Antibody Fv mutations against a Camellia sinensis S-protein homolog

Target, the S-protein homolog from Camellia sinensis: MKKSFIPLVILTFHLLCSTTMSGLFPSYWVYIINNLPANSNSLQVHCQSKDDDLGMRTLQTNQEFNWFFRVNLIGTTLFFCHFYWNTKDISFAVYDSRLDSYCSTALQDNYCYWSVRADGFYISNDEMTWIEINNWPS

Starting Fv, numbered sequentially along each chain: VH: QVQLVQSGAEVKKPGASVKVSCKAFGYTFTSYRIHWVRQAPGQGLEWVGWIDPDNGQTNYAQKFQGRVTMTRDTSISTAYMELSRLRSDDTAVYYCARRVSPLRPLDIWGQGTMVTVSS VL: DIQMTQSPSSVSASVGDRVTIACRASESIYKKLNWYQQRPGKAPQLLIYAADKLQSGVPSRFSGSGSGTDFTLTINSLQPEDFATYYCQQSIHQSTTFGGGTKLEIK

The predicted pose of the binder on its target:
């Protein structure tokens, strides 16, 4: 696939100029996106780490929320979310170091987009290529 | 060459519907969302919604919910926006634009389609 | 919804001038702000993304700055082709919004 940013001399330049800080303390955006069917009940999501409680969020279809952080030097940064939809719920890590390869970009920041769908939970760094990581419990 | 080419100008009466097309060239159509943005004469840009051409999912601005339908035909790399129950204040140029992730700018715009609604 | 407020609504300037255009978001959008240039009778074109990164092919006289809620587009040494309308846009949410526009006119 050809992205308008991949052949960007600007992207390469910014990567080289910015990598000193990004390489030492990589930064991440995490997005939680409700991609459940239209007319579905709302999605409730509670995300937190050891130090931050992001609160309970109620998302209608196509709504989202996000946050930004830098990982610690030891690689122990963890964010986990508890998802509620209809009578189902599930909890799992939406970021930890095992997910780095799914979220890595050539940009200054890395991106973990989570698409919450009726058939599972998908991660992407570009909102174009999606990988299923988890499913709703039966 | 990457481009979006839109259908020609339309003149409609109040109460009618209009369907504008946006054909993609030079890139993988299903890999980028298509946004629709309109501009009334002498006014600014107003977001109408987007479609994901891979799975057909849409998101509409609340103002247009119930009157707009966005679809696509992946076999001909074409997105569509249909606006129903037209009013005179729907008179505008309608643009399609490609969204690039992860930063979500609109990097390529169609030439625009003028839709005129007059009695 | 995030409200995007541009100021001024119009500005008159001469070729060679330095012009700044402001955009203010109703809540923090970090650096998720894009700038578009629209010449009369033409479609908008992406000018700057992520607040301060120039799109390919955009002259270096354009620059962007800001983070959080306050953003600035600067044009150094205006050229005749720069007389256009400029729009900011938040891209932190998939339900995006545009500022009201700033028209840059020849004095």
């Amino acid at each position: 696939m050809k992205k308008s940013f991949i052949p960007l001399v600007i992207l390469t330049f910014h990567l080289l100029c910015s990598t000193t800080m990004s390489g030492l303390f990589p930064s991440y955006w995490v997005y939680i996106i409700n991609n459940l069917p239209a007319n579905s009940n709302s999605l409730q999501v509670h995300c937190q780490s050891k130090d931050d409680d992001l609160g309970m969020r109620t998302l209608q279809t196509n709504q989202e929320f996000n946050w930004f952080f830098r990982v610690n030097l030891i690689g122990t940064t963890l964010f986990f979310c508890h998802f509620y939809w209809n009578t189902k719920d599930i909890s799992f890590a939406v970021y930890d170091s095992r997910l780095d390869s799914y979220c890595s970009t050539a940009l200054q920041d890395n991106y973990c987009y989570w698409s919450v769908r009726a058939d599972g939970f998908y991660i992407s760094n570009d909102e174009m290529t999606w990988i299923e990581i988890n499913n709703w419990p039966s | 060459q990457v481009q979006l080419v839109q259908s020609g100008a339309e003149v409609k009466k109040p109460g009618a519907s209009v369907k504008v097309s946006c054909k993609a060239f030079g890139y993988t159509f299903t890999s980028y969302r298509i946004h629709w943005v309109r501009q009334a004469p002498g006014q600014g840009l107003e977001w109408v919604g987007w479609i994901d051409p891979d799975n057909g999912q849409t998101n509409y601005a609340q103002k247009f919910q119930g009157r707009v339908t966005m679809t696509r035909d992946t076999s001909i790399s074409t997105a569509y926006m249909e606006l129903s129950r037209l009013r005179s204040d729907d008179t505008a140029v309608y643009y399609c634009a490609r969204r690039v992730s992860p930063l979500r700018p609109l990097d390529i715009w169609g030439q625009g389609t003028m839709v005129t609604v007059s009695s | 919804d995030i409200q995007m407020t541009q100021s001024p609504s119009s500005v008159s300037a001469s070729v060679g001038d330095r012009v700044t255009i402001a955009c203010r978001a109703s809540e923090s959008i970090y650096k998720k702000l894009n700038w578009y240039q629209q010449r009369p009778g033409k479609a908008p074109q992406l000018l700057i993304y992520a607040a301060d990164k120039l799109q390919s092919g955009v002259p270096s006289r354009f620059s962007g700055s800001g983070s959080g809620t306050d953003f600035t587009l600067t044009i150094n040494s205006l050229q005749p082709e720069d007389f256009a309308t400029y729009y900011c846009q938040q891209s932190i949410h998939q339900s995006t919004t545009f500022g009201g526009g700033t028209k840059l006119e020849i004095k």

All structures and binding outcomes here are computed predictions, not measurements.

1. Is heavy-chain Val100→Leu with light-chain Lys32→Arg affinity-enhancing, affinity-reducing or affinity-neutral? Prediction: strongly affinity-reducing. In the starting Fv, Val100 has no steady target contact, while Lys32 rests against target Trp29 and Tyr111 and hydrogen-bonds to the latter. The mutant cannot be placed reliably on the target, so neither mutation can be singled out. The starting Fv remains the parent sequence.

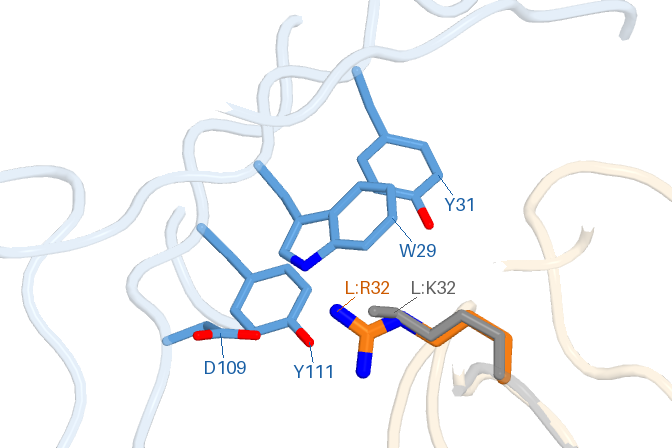
Light-chain Lys32→Arg laid onto the parent's pose, with the old side chain gray, the new one orange, and target Trp29, Tyr31, Asp109 and Tyr111 blue. Each close-up shows one of several predicted models, with close polar atoms joined by dashes; some don't hold up in repeat predictions, and the text doesn't count them.

2. With heavy-chain Asp52→Asn and light-chain Lys31→Tyr, does the binder become less sticky toward the target? Prediction: no, it becomes stickier. Neither original residue makes a steady contact. Asn52 only grazes target Glu127 and Met128, but the new tyrosine lies against target Trp29 and hydrogen-bonds to Trp29, Asp109 and Tyr111. A ring bearing a hydroxyl plausibly suits this aromatic and polar patch, although this design does not separate the mutations. Light-chain Lys32 also gains a hydrogen bond to target Tyr31, while heavy-chain Tyr32 leaves target Met128. Both mutations enter the parent sequence.

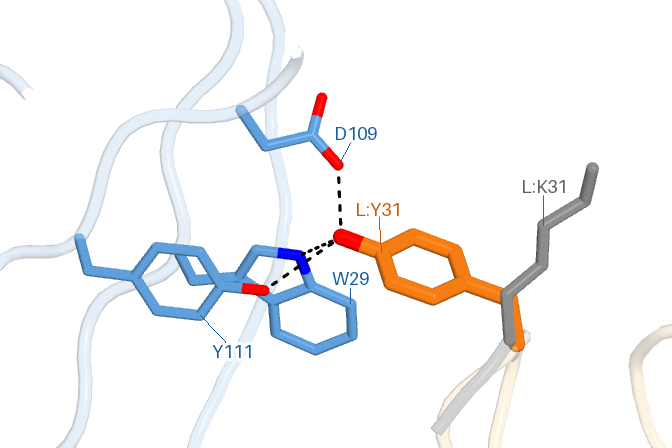
Light-chain Lys31→Tyr with target Trp29, Asp109 and Tyr111.

3. Would heavy-chain Arg33→Pro be a gain or a loss for binding? Prediction: neither one. Arginine's salt bridge to target Glu127 gives way to proline packing against target Met128, and heavy-chain Ser101 gains packing with Glu127. These contacts may offset the lost charge pair. The parent sequence keeps Arg33.

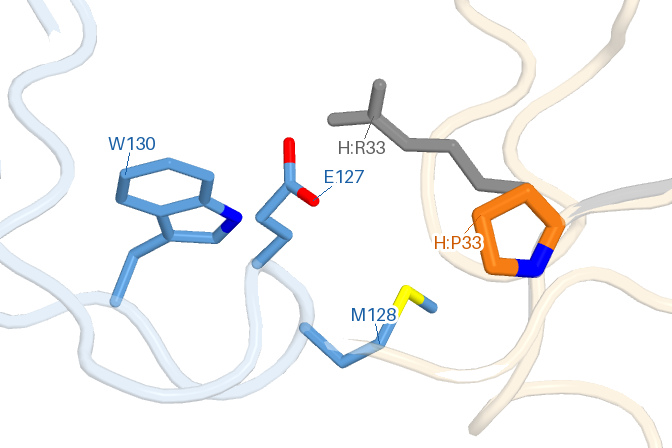
Heavy-chain Arg33→Pro with target Glu127, Met128 and Trp130.

4. How would you categorise the effect on affinity of heavy-chain Pro102→Val with light-chain Lys32→Leu? Prediction: strongly affinity-reducing. Pro102 nestles against target Leu107, Tyr111 and Tyr113, with a backbone hydrogen bond to Tyr113. Lys32 hydrogen-bonds to target Tyr31 and Tyr111, which a leucine side chain cannot do. Either change could matter, but the mutant has no dependable bound structure to inspect. Both are dropped.

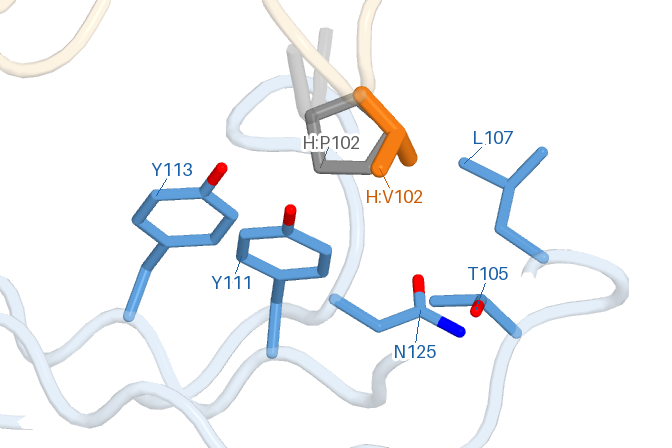
Heavy-chain Pro102→Val with target Leu107, Tyr111 and Tyr113.

5. Does light-chain Tyr31→Met make the binder less sticky? Prediction: no, about equally sticky. Methionine keeps none of tyrosine's contacts with target Trp29, Asp109 and Tyr111. Other contacts come and go, and new hydrogen bonds from heavy-chain Arg33 to the backbone of target Glu127 and from heavy-chain Asn59 to target Asn62 may compensate. Tyrosine stays in the parent sequence.

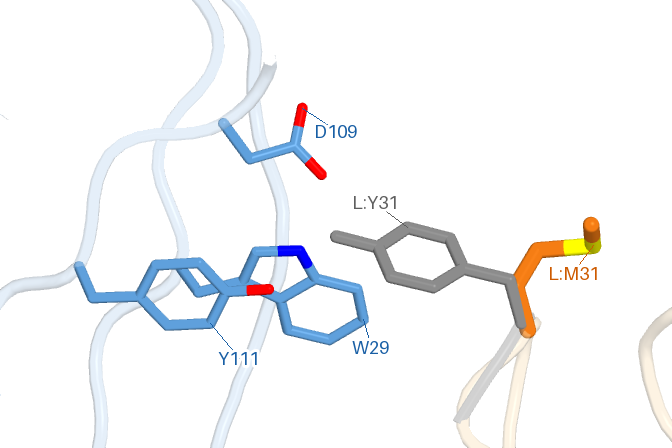
Light-chain Tyr31→Met with target Trp29, Asp109 and Tyr111.

6. Would heavy-chain Arg99→Tyr with heavy-chain Pro102→Trp be a gain or a loss for binding? Prediction: a large loss. Tyrosine cannot reproduce Arg99's salt bridge to target Glu127, and tryptophan may be too bulky for proline's place against target Leu107, Tyr111 and Tyr113. No convincing complex emerges to test either idea, and the parent sequence stands.

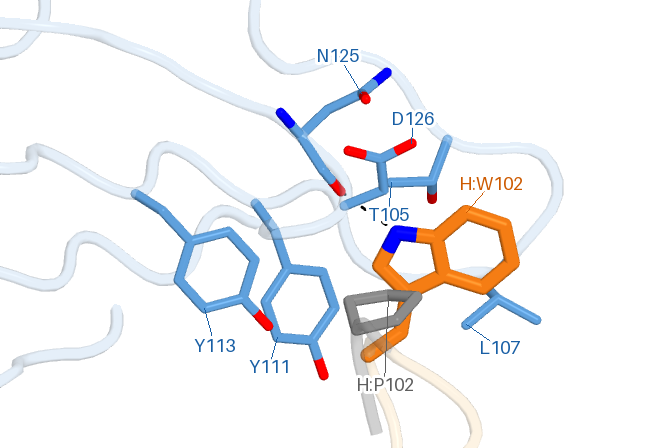
Heavy-chain Pro102→Trp with target Leu107, Tyr111, Tyr113 and Asp126.

7. Is heavy-chain Gln57→Arg affinity-enhancing, affinity-reducing or affinity-neutral? Prediction: affinity-neutral. Glutamine touches target Asn35, whereas arginine sits near the like charge of target Arg117. Heavy-chain Arg33 also loses its salt bridge to target Glu127. These changes look unfavorable, so the contacts do not explain the tolerance. Gln57 is retained.

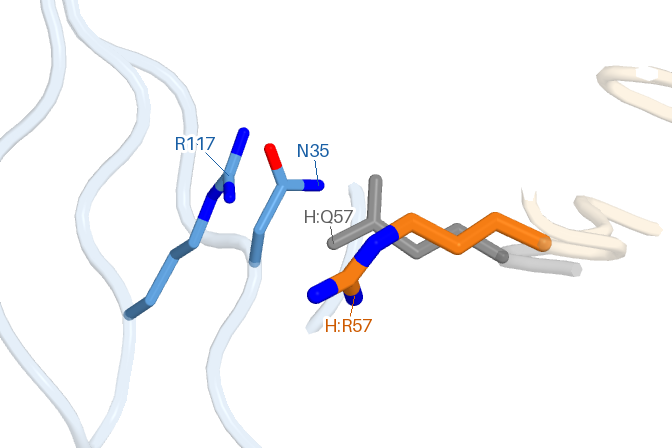
Heavy-chain Gln57→Arg with target Asn35 and Arg117.

8. With heavy-chain Pro105→Tyr, does the binder become less sticky? Prediction: no, it becomes much stickier. Neither residue steadily touches the target. Heavy-chain Arg33 gains a hydrogen bond to the backbone of target Glu127, while heavy-chain Ser101 loses one to that residue, an exchange that hardly explains so large an effect. Removing proline's backbone constraint, or adding an aromatic ring, might help CDR-H3 adopt its bound shape. Tyr105 joins the parent sequence.

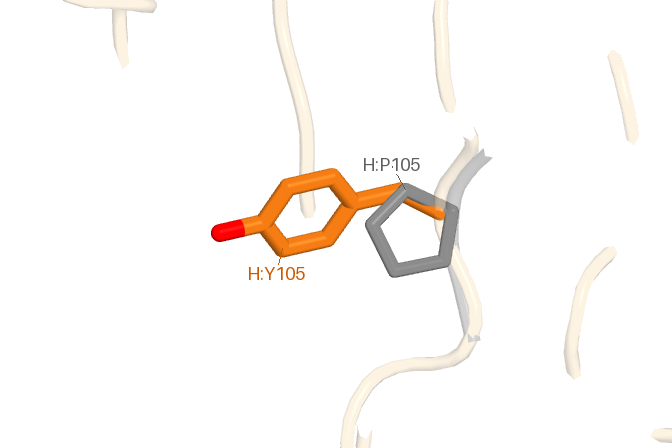
Heavy-chain Pro105→Tyr, with no target residue near enough to draw.

9. Would heavy-chain Leu103→Met with heavy-chain Arg104→His be a gain or a loss for binding? Prediction: a loss. Methionine preserves leucine's packing with target Leu107. Arg104 lies against target Tyr31 and forms salt bridges to both Glu64 and Glu127, whereas the shorter, mostly neutral histidine hydrogen-bonds to target Tyr113 and Glu127. Losing those bridges is a plausible cause, though the mutations are not separated and light-chain contacts also shift. Neither is kept.

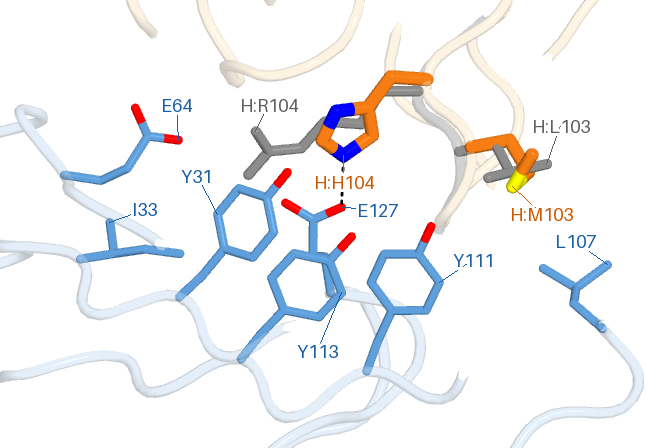
Heavy-chain Leu103→Met and Arg104→His with target Tyr31, Glu64, Leu107, Tyr113 and Glu127.

10. How would you categorise light-chain Lys32→Arg on its own? Prediction: affinity-neutral. Arginine keeps the packing with target Trp29 and the hydrogen bond to target Tyr31, but gives up target Tyr111. This tolerance points to heavy-chain Val100→Leu, or the combination, as the trouble in design 1, although the parent sequence has since changed. Lys32 stays.

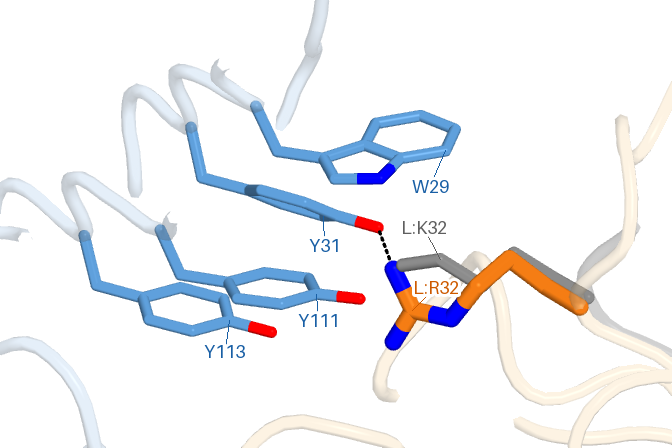
Light-chain Lys32→Arg with target Trp29, Tyr31, Tyr111 and Tyr113.

11. With heavy-chain Pro102→Lys and heavy-chain Arg104→Lys, is the binder less sticky? Prediction: yes, far less sticky. Lys102 touches target Thr105, Leu107 and Asp126, abandoning proline's contacts with Tyr111 and Tyr113. Lys104 reaches target Tyr113 and keeps the Glu127 salt bridge, but loses target Glu64 and Tyr31. Positive charge alone seems unable to replace the shapes of the original pair, which the parent sequence retains.

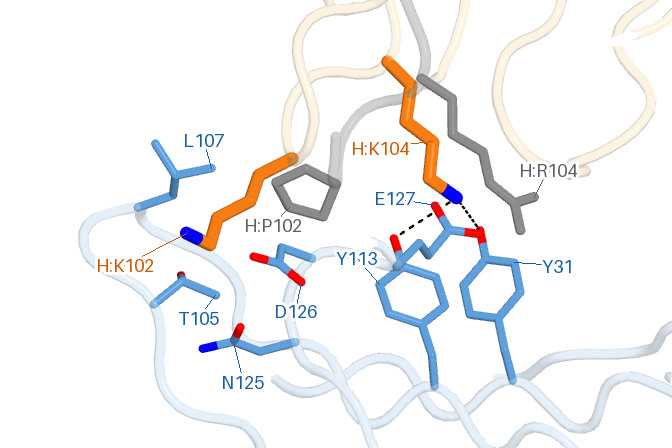
Heavy-chain Pro102→Lys and Arg104→Lys with target Tyr31, Thr105, Leu107, Tyr113, Asp126 and Glu127.

12. Would the reversion heavy-chain Asn52→Asp be a gain or a loss for binding? Prediction: neither one. Asparagine now rests against target Met128, while aspartate makes no lasting contact. That packing appears dispensable, suggesting that light-chain Lys31→Tyr supplies most of the predicted gain in design 2. Asn52 remains.

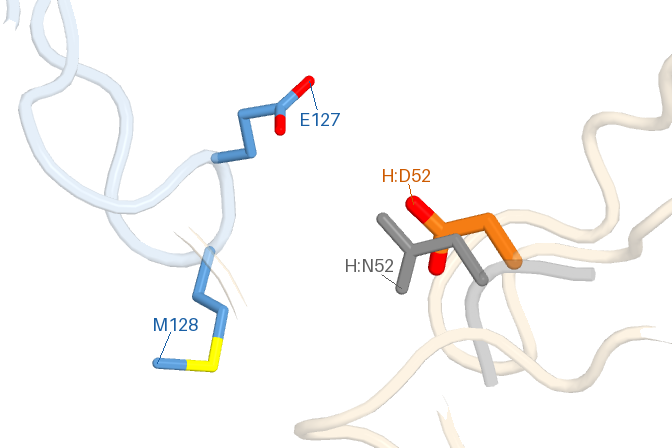
Heavy-chain Asn52→Asp with target Glu127 and Met128.

13. Is light-chain Tyr31→Arg affinity-enhancing, affinity-reducing or affinity-neutral? Prediction: affinity-reducing. Tyrosine lies against target Trp29 and Asp109 and hydrogen-bonds to both, as well as to Tyr111. Arginine, like the original lysine, finds no steady partner despite the nearby acid. Light-chain Lys32 also loses its hydrogen bond to target Tyr31. Losing this network probably accounts for the decline, and the mutation is dropped.

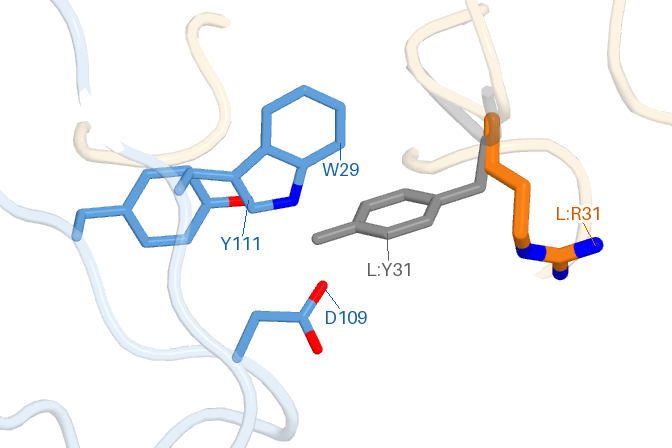
Light-chain Tyr31→Arg with target Trp29, Asp109 and Tyr111.

14. Does light-chain Tyr31→Leu make the binder less sticky? Prediction: yes, less sticky. Leucine has neither ring nor hydroxyl and loses the same contacts with target Trp29, Asp109 and Tyr111. Methionine loses them too, without a clear penalty in an earlier parent sequence, so these contacts are probably only part of the explanation. Tyrosine is kept.

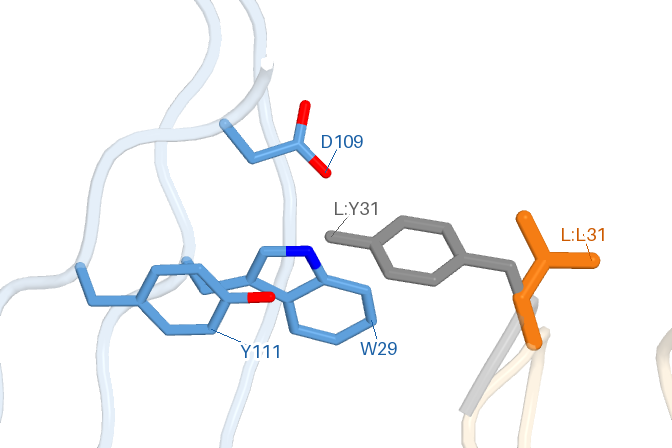
Light-chain Tyr31→Leu with target Trp29, Asp109 and Tyr111.

15. Would heavy-chain Ser31→Lys be a gain or a loss for binding? Prediction: neither one. Serine just brushes target Met128, and lysine adds only a glancing contact with target Thr129. This CDR-H1 position seems too peripheral to matter much. The parent sequence is unchanged.

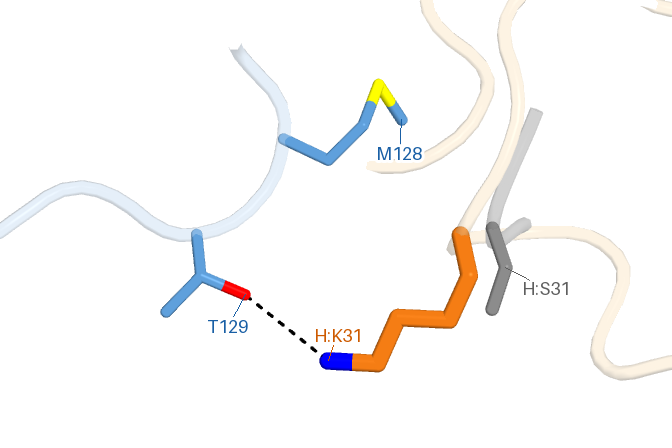
Heavy-chain Ser31→Lys with target Met128 and Thr129.

16. How would you categorise heavy-chain Arg99→Glu with light-chain Tyr30→Gly? Prediction: affinity-neutral. The salt bridge to target Glu127 becomes a meeting of like charges, and glycine removes tyrosine's packing with target Trp29 and Phe68. The contacts do not explain why this is tolerated. Arg99's apparent dispensability does cast suspicion on heavy-chain Pro102→Trp in design 6. Neither mutation is carried forward.

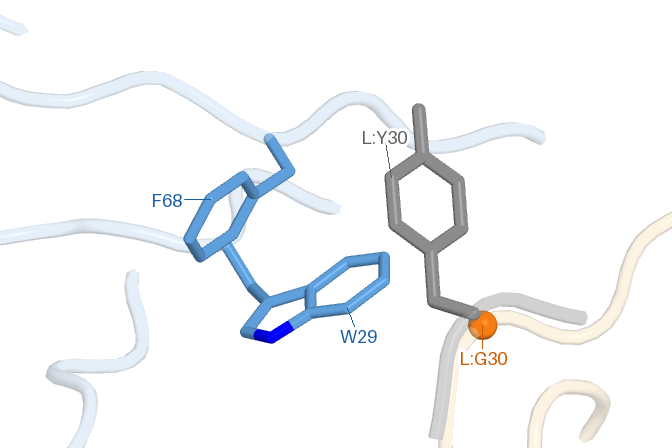
Light-chain Tyr30→Gly with target Trp29 and Phe68.

The best overall is design 8, carrying heavy-chain Asp52→Asn and Pro105→Tyr and light-chain Lys31→Tyr. It is predicted to bind far better than the starting Fv, with moderate confidence in the modelled interface.

Its sequence: VH: QVQLVQSGAEVKKPGASVKVSCKAFGYTFTSYRIHWVRQAPGQGLEWVGWINPDNGQTNYAQKFQGRVTMTRDTSISTAYMELSRLRSDDTAVYYCARRVSPLRYLDIWGQGTMVTVSS VL: DIQMTQSPSSVSASVGDRVTIACRASESIYYKLNWYQQRPGKAPQLLIYAADKLQSGVPSRFSGSGSGTDFTLTINSLQPEDFATYYCQQSIHQSTTFGGGTKLEIK

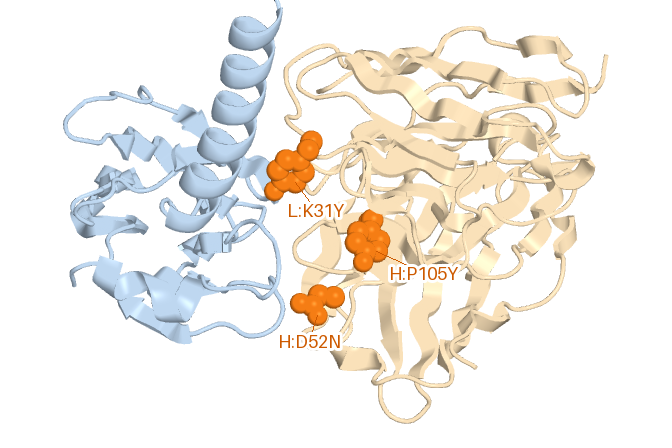
The final complex, with the target pale blue, the binder pale orange and side chains that differ from the start as orange spheres.

The predictions favor a heavy-chain CDR-H3 with compact Pro102 against target Leu107, Tyr111 and Tyr113, a hydrophobic residue at 103 beside Leu107, and Arg104 spanning target Glu64 and Glu127. They strongly prefer tyrosine to proline at heavy-chain 105, apparently for an indirect reason. In CDR-L1, they favor light-chain Tyr31 against target Trp29, Asp109 and Tyr111, and accept either lysine or arginine at light-chain 32.

The predictions argue against arginine or leucine at light-chain 31, and against replacing heavy-chain Val100, Pro102 or Arg104, although these three are changed only in double mutants. They tolerate the single mutations tried at heavy-chain 31, 33, 52 and 57, and even the loss of a salt bridge from heavy-chain Arg33 or Arg99 to target Glu127.